Engineer: The target is the anti-CBASS protein Acb1 from Yersinia phage phiR1-RT, and the binder is a 64-residue minibinder.

Target sequence: MLTFDEAAEGLYVAAKYSELTLDAIEMLQRELKVPNPVPREKIHSTICYSRVMVPYSVASGSFEVATSGHLEVWNHGSSPLLVLVLDSDYLRCRHQYARAIGATHDFQDYTPHITLSYNVGVLKYPKEKYPIRVVLDREYKEPLKLDWADDLK

Starting design: QADAFSAEEQRRREADHDAAGNPENRKAAAEQAGDDRDPEIRRLLRRIRRRLRESFGDEVFRQQ

Predicted complex (target, then binder):
Amino acid sequence: MLTFDEAAEGLYVAAKYSELTLDAIEMLQRELKVPNPVPREKIHSTICYSRVMVPYSVASGSFEVATSGHLEVWNHGSSPLLVLVLDSDYLRCRHQYARAIGATHDFQDYTPHITLSYNVGVLKYPKEKYPIRVVLDREYKEPLKLDWADDLK
Amino acid sequence: QADAFSAEEQRRREADHDAAGNPENRKAAAEQAGDDRDPEIRRLLRRIRRRLRESFGDEVFRQQ
Repeated sequence: MLTFDEAAEGLYVAAKYSELTLDAIEMLQRELKVPNPVPREKIHSTICYSRVMVPYSVASGSFEVATSGHLEVWNHGSSPLLVLVLDSDYLRCRHQYARAIGATHDFQDYTPHITLSYNVGVLKYPKEKYPIRVVLDREYKEPLKLDWADDLK
Repeated sequence: QADAFSAEEQRRREADHDAAGNPENRKAAAEQAGDDRDPEIRRLLRRIRRRLRESFGDEVFRQQ
């Protein structure tokens, strides 16, 4: 049924947040006048983007994953992203759990964050850290299709 | 499952992942960031901190 190329699936895991946290994120997007803001229902933090499928057990529960963070802009081609980088031991530990059971990570570092916009343009924003309470609602996982954009398959 | 694998959502995941992993993308963008000494930026930061305090209560900010 599956071929080698068509059967190649990885793993995607992300955190979803409490309503109070989503309220705070939306407030940040409004106060910063963020262009192209990520909609509330799409707010998340990636824990694992793995080229290999592993048996990750998702967590759920209402507890803090971060109490502070800061804003950064990350380039991606001509579409700069605005992100809230989180000081999160929880997310780092969950990422390391995924790595310990065999998940891959394409880069040297893992930076837990929430993307506020995928195309922020030029925006004045404060660089200092500030307190923000980020509370988990649940993790979710799904297969990561590795060659979906490559039509050779 | 279709929503989780929509072409637009996959592009956003890839953009997020690739941007986070490349230090040059982060370094170049930081050079374009505002100056925190700018009075406008300081006012924005104070407003954001006040709004967050109102949302989460004073305990998070009492040592500020």

How does the design sit?

Analyst: All the structures and binding outcomes here are computed predictions, not measurements. The binder's first helix makes polar links: its Arg13 pairs with target Glu142, its Asp16 hydrogen-bonds to target His113 and Thr115, and its His17 to target Asp106. The second helix lies by target Trp74, and the loop after it by target Lys127. The third helix sets Ile48, Leu52 and Phe56 against a largely hydrophobic target surface that includes Met27, Leu28, Tyr130 and Ile132.

Engineer: Is binding up, down or flat after E9D, R11E and A20Q?

Analyst: Flat, as predicted. Binder Asp9 retains the salt bridge to target Lys42, while position 11 gives up only a faint touch on target Trp148. Like the alanine, Gln20 rests against target Trp74, and it also reaches target Phe107 and hydrogen-bonds to the Thr111 backbone. These additions bring no net benefit, so the start remains the running best.

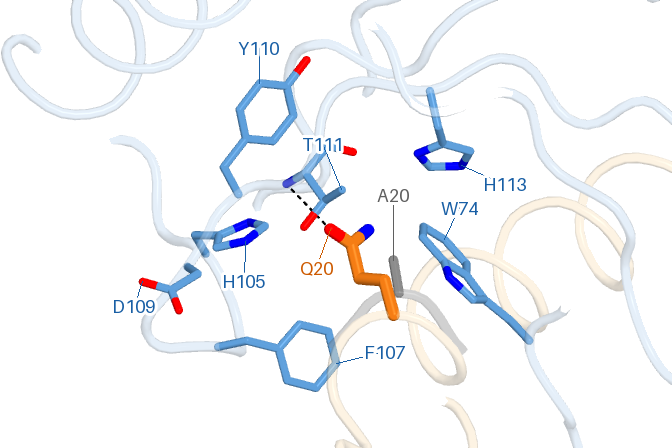
A20Q is shown with the old side chain gray, the new one orange and target residues blue, including Trp74, Phe107 and Thr111. In every panel, a dashed line is a polar contact in that particular model; the text follows the consensus of the predictions, so the two can differ.

Engineer: Would you keep or drop the mutant with A4Y, H17M and D36K?

Analyst: Either way; predicted binding doesn't shift, so the running best stands. Neither residue at binder position 4 settles against the target. Met17 loses histidine's hydrogen bond to target Asp106 but stays against Tyr49 and Phe107, which may be enough. Lys36 replaces an acid beside target Glu128, but forfeits hydrogen bonds to the target backbone.

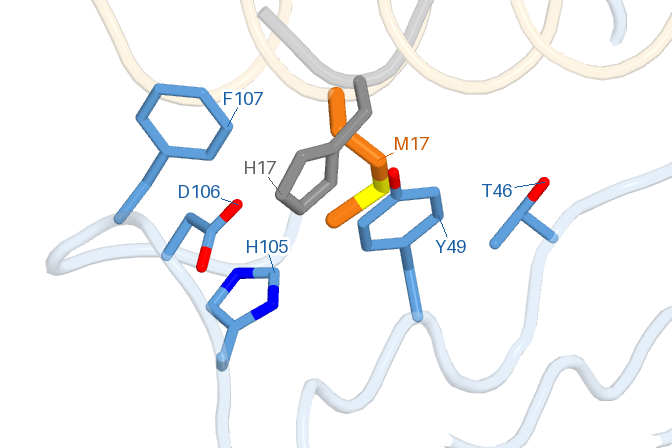
H17M is shown with target Thr46, Tyr49, His105, Asp106 and Phe107.

Engineer: What do R11E and A20G do to the strength of the complex?

Analyst: Nothing notable in the model, and neither is adopted here. Binder Glu11 again has no stable partner. Without alanine's methyl group, Gly20 only grazes target Trp74 and Thr111, which suggests that the methyl contributes little.

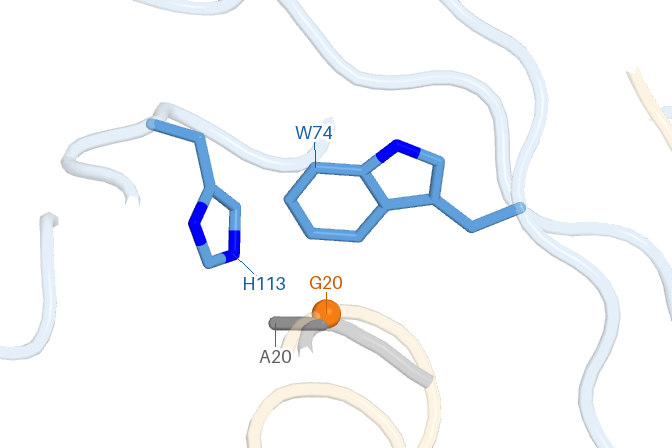
A20G is shown beside target Trp74 and His113.

Engineer: Label the mutant with R13F, H17F and A29W as gain, loss or neutral.

Analyst: A predicted loss, so it is set aside. The changes remove the groups that bond to target Glu142 and Asp106, and put a bulky ring where binder Ala29 meets target Val73 and Trp74. Lost polar pairing or crowding could be responsible, but the mutant cannot be placed reliably on the target, and no single change can be blamed.

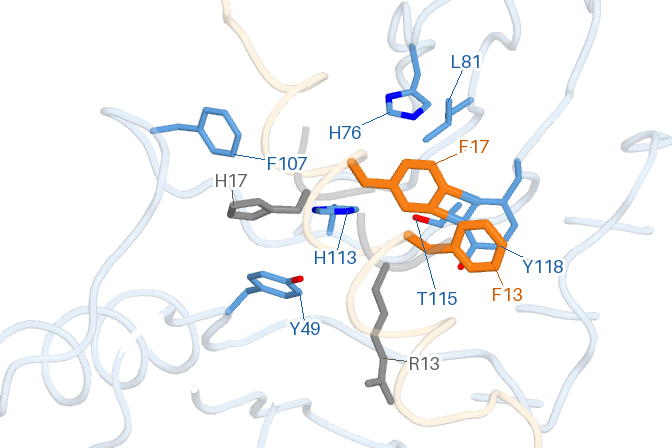
H17F and R13F are shown with target residues including Tyr49, Phe107, His113 and Tyr118.

Engineer: Up, down or flat after G34W?

Analyst: Predicted binding is up. Glycine in this binder loop only brushes target Tyr125 and Lys127. Tryptophan lies across both, along with target Leu123 and Lys124, and adds hydrogen bonds to the Tyr125 backbone and, through its own backbone, to Lys127. Binder Ala33 loses its contacts there, but the broad ring probably covers enough surface to outweigh that. G34W enters the running best.

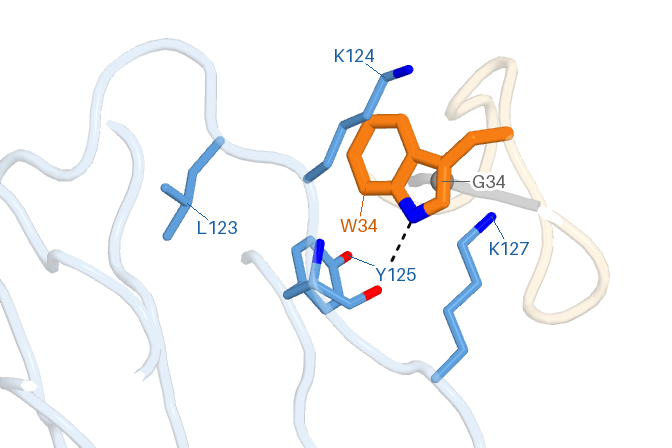
G34W is shown with target Leu123, Lys124, Tyr125 and Lys127.

Engineer: Keep or drop H17I with V60D?

Analyst: Either way; modelled binding holds level, and the running best is unchanged. Binder Ile17 still meets target Tyr49 and Phe107 but cannot hydrogen-bond to Asp106. In the fourth helix, Asp60 forms a salt bridge with target Arg133, which valine hardly reaches. The effects may cancel, or both may be small.

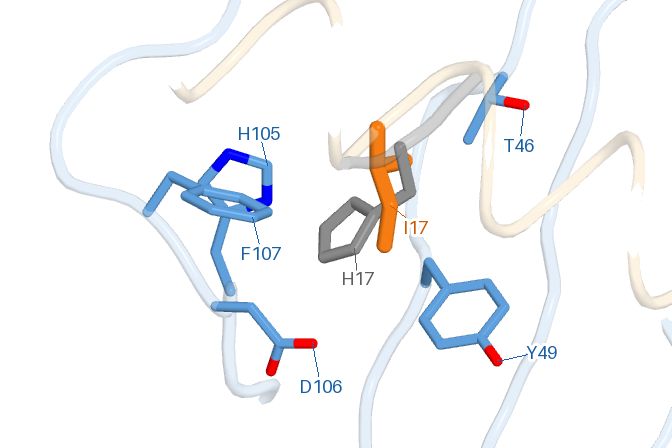
H17I is shown with target residues including Tyr49, Asp106 and Phe107.

Engineer: What does R51L do to the strength of the complex?

Analyst: Nothing notable is predicted, so binder Arg51 stays. Leucine at this third-helix site loses the salt bridge to target Glu31 yet still leans on Met27 and Glu31. The charge pair therefore looks dispensable when that contact is preserved.

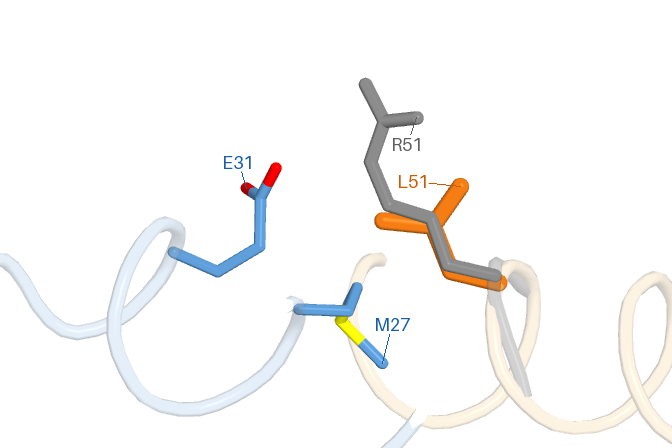
R51L is shown beside target Met27 and Glu31.

Engineer: Gain, loss or neutral for E9D, Q10E and A20Q?

Analyst: A loss in predicted binding, and none is carried forward. Binder Asp9 and Gln20 behave much as in the first mutant. Position 10, however, leaves target Trp148 and only skims Lys145, and binder Asn25 loses its backbone hydrogen bond to target Asn75. Q10E is the natural suspect, though the two mutants also differ at positions 11 and 34.

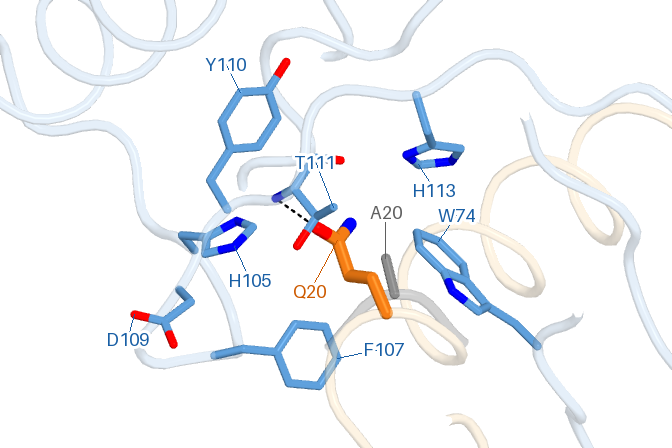
A20Q is shown with target residues including Trp74, Phe107 and Thr111.

Engineer: Up, down or flat after R12Q, A20G and L45N?

Analyst: Slightly up, by the prediction. Binder Gln12 maintains the contact with target Tyr118, and Gly20 loosens the one with target Trp74. In the third helix, Leu45 lies against target Pro126, Glu128 and Tyr130, whereas asparagine hydrogen-bonds to the latter two. An amide may suit that partly polar patch, but its effect isn't isolated. All three changes join G34W in the running best.

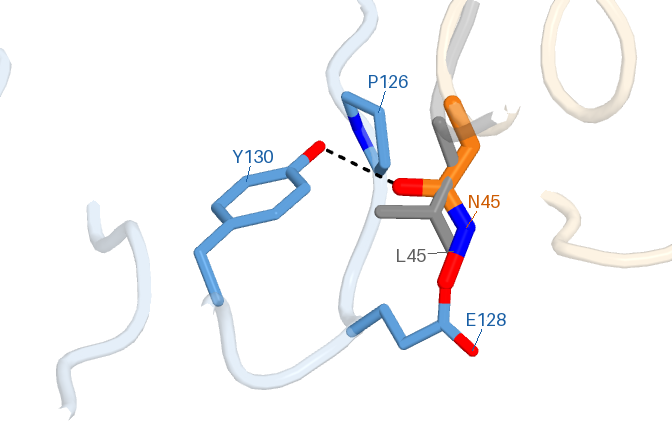
L45N is shown with target Pro126, Glu128 and Tyr130.

Engineer: Would you keep or drop A15F with D38E?

Analyst: Drop it; predicted binding suffers. Binder Ala15 fits against target His76 and Leu81, while phenylalanine meets only His76, and neighbouring binder Asp16 loses its hydrogen bond to target Tyr118. The ring may be too large for the space. In the loop, position 38 also loses a marginal contact with target Lys124, so the cause is uncertain.

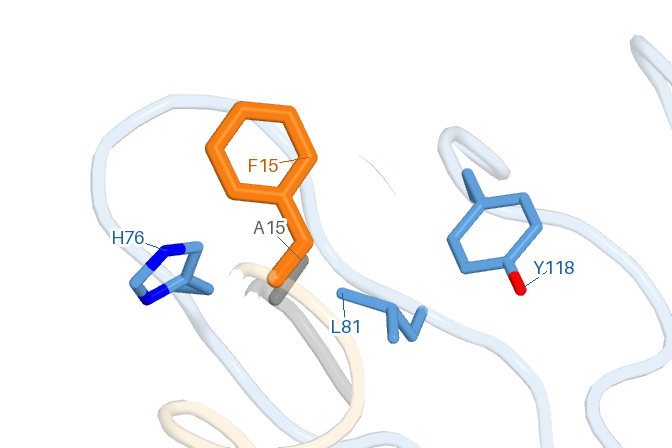
A15F is shown with target His76, Leu81 and Tyr118.

Engineer: What does D36Y do to the strength of the complex?

Analyst: Nothing notable, as computed. Binder Asp36 touches target Lys127 and hydrogen-bonds to its backbone, while tyrosine finds no lasting partner. That loop contact seems expendable, although the running best retains the aspartate.

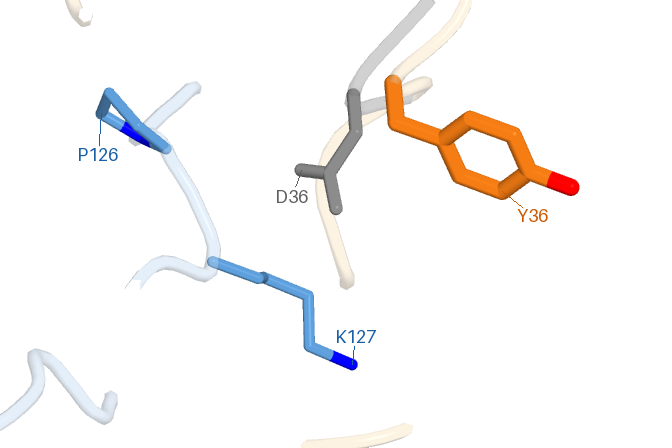
D36Y is shown beside target Pro126 and Lys127.

Engineer: Label D18S with S55I as gain, loss or neutral.

Analyst: A predicted gain, and both enter the running best. Binder Ser18 stays against target Phe107 and makes a hydrogen bond to target His76 that aspartate lacks. In the third helix, Ser55 scarcely reaches target Leu20, whereas isoleucine nestles against Leu20, Ala24 and Met27, extending the hydrophobic face. Either change, or both, could supply the improvement.

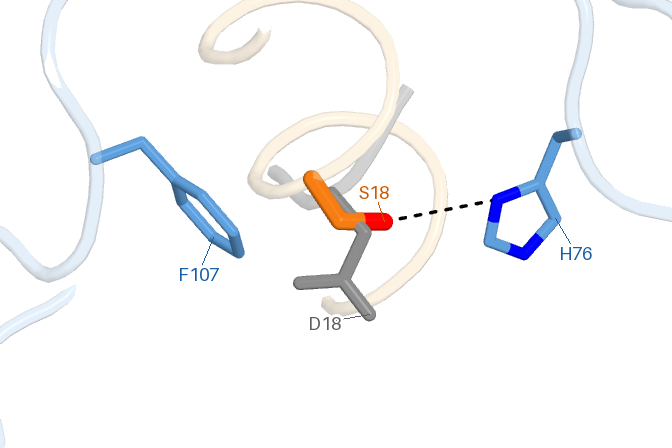
D18S is shown with target His76 and Phe107.

Engineer: Up, down or flat after Q12R?

Analyst: Flat in the model, so binder Gln12 stays. The restored arginine lies against target Tyr118 just as glutamine does, suggesting that this contact needs no positive charge.

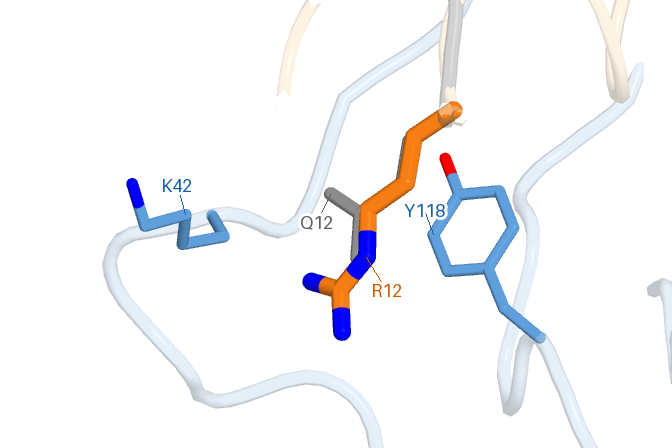
Q12R is shown with target Lys42 and Tyr118.

Engineer: Keep or drop the mutant with Q12R, W34G and N45Q?

Analyst: Either way; expected binding is about the same, and the running best stands. Binder Arg12 still meets target Tyr118. Gly34 loses the ring's contacts but has a backbone hydrogen bond with target Tyr125, and Gln45 lacks asparagine's hydrogen bonds to target Glu128 and Tyr130. Given the earlier benefit of G34W, the contacts don't explain why this costs so little.

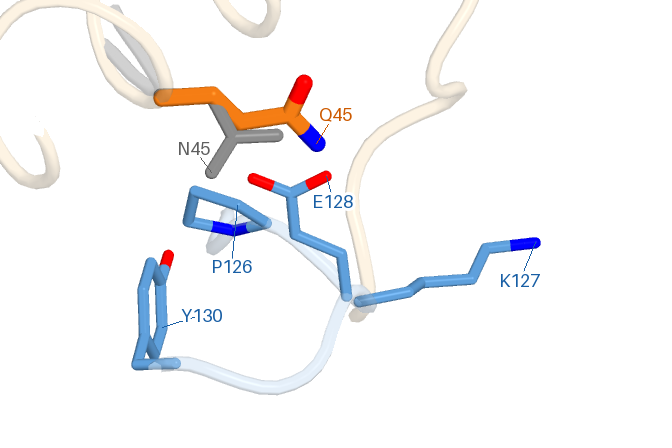
N45Q is shown with target Pro126, Lys127, Glu128 and Tyr130.

Engineer: Which design is best overall?

Analyst: The one carrying R12Q, D18S, A20G, G34W, L45N and S55I. Its predicted binding is far better than the start's, with moderate confidence in the modelled interface.

Final design: QADAFSAEEQRQREADHSAGGNPENRKAAAEQAWDDRDPEIRRLNRRIRRRLREIFGDEVFRQQ

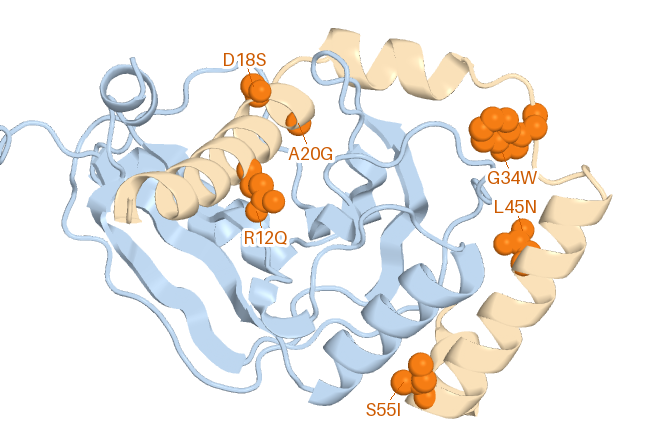
The final complex is shown with the target pale blue, the binder pale orange and the side chains that differ from the start as orange spheres.

Engineer: What does this target want from a binder?

Analyst: The predictions favor a first helix that combines polar pairing with small residues. Binder Arg13 pairs with target Glu142, and binder Asp16 bonds to target His113, Thr115 and Tyr118, with Ala15, Ser18 and Gly20 nearby on the binder. Position 17 sits against target Tyr49 and Phe107, where histidine, methionine and isoleucine all appear acceptable.

They also favor a hydrophobic third-helix face, with binder Ile48, Leu52, Ile55 and Phe56 covering the target surface around Leu20, Met27 and Tyr130, and hydrogen-bonding Asn45 at its edge. Binder Trp34 helps as a single change, though a later combination does without it. The charges at binder positions 12, 36 and 51 appear optional.

The combinations to avoid are those that bring large aromatics to binder positions 13, 15, 17 and 29, or an acid to position 10, where glutamine meets target Trp148. Each of those warnings rests on a mutant with several changes, so none is proven for one position alone.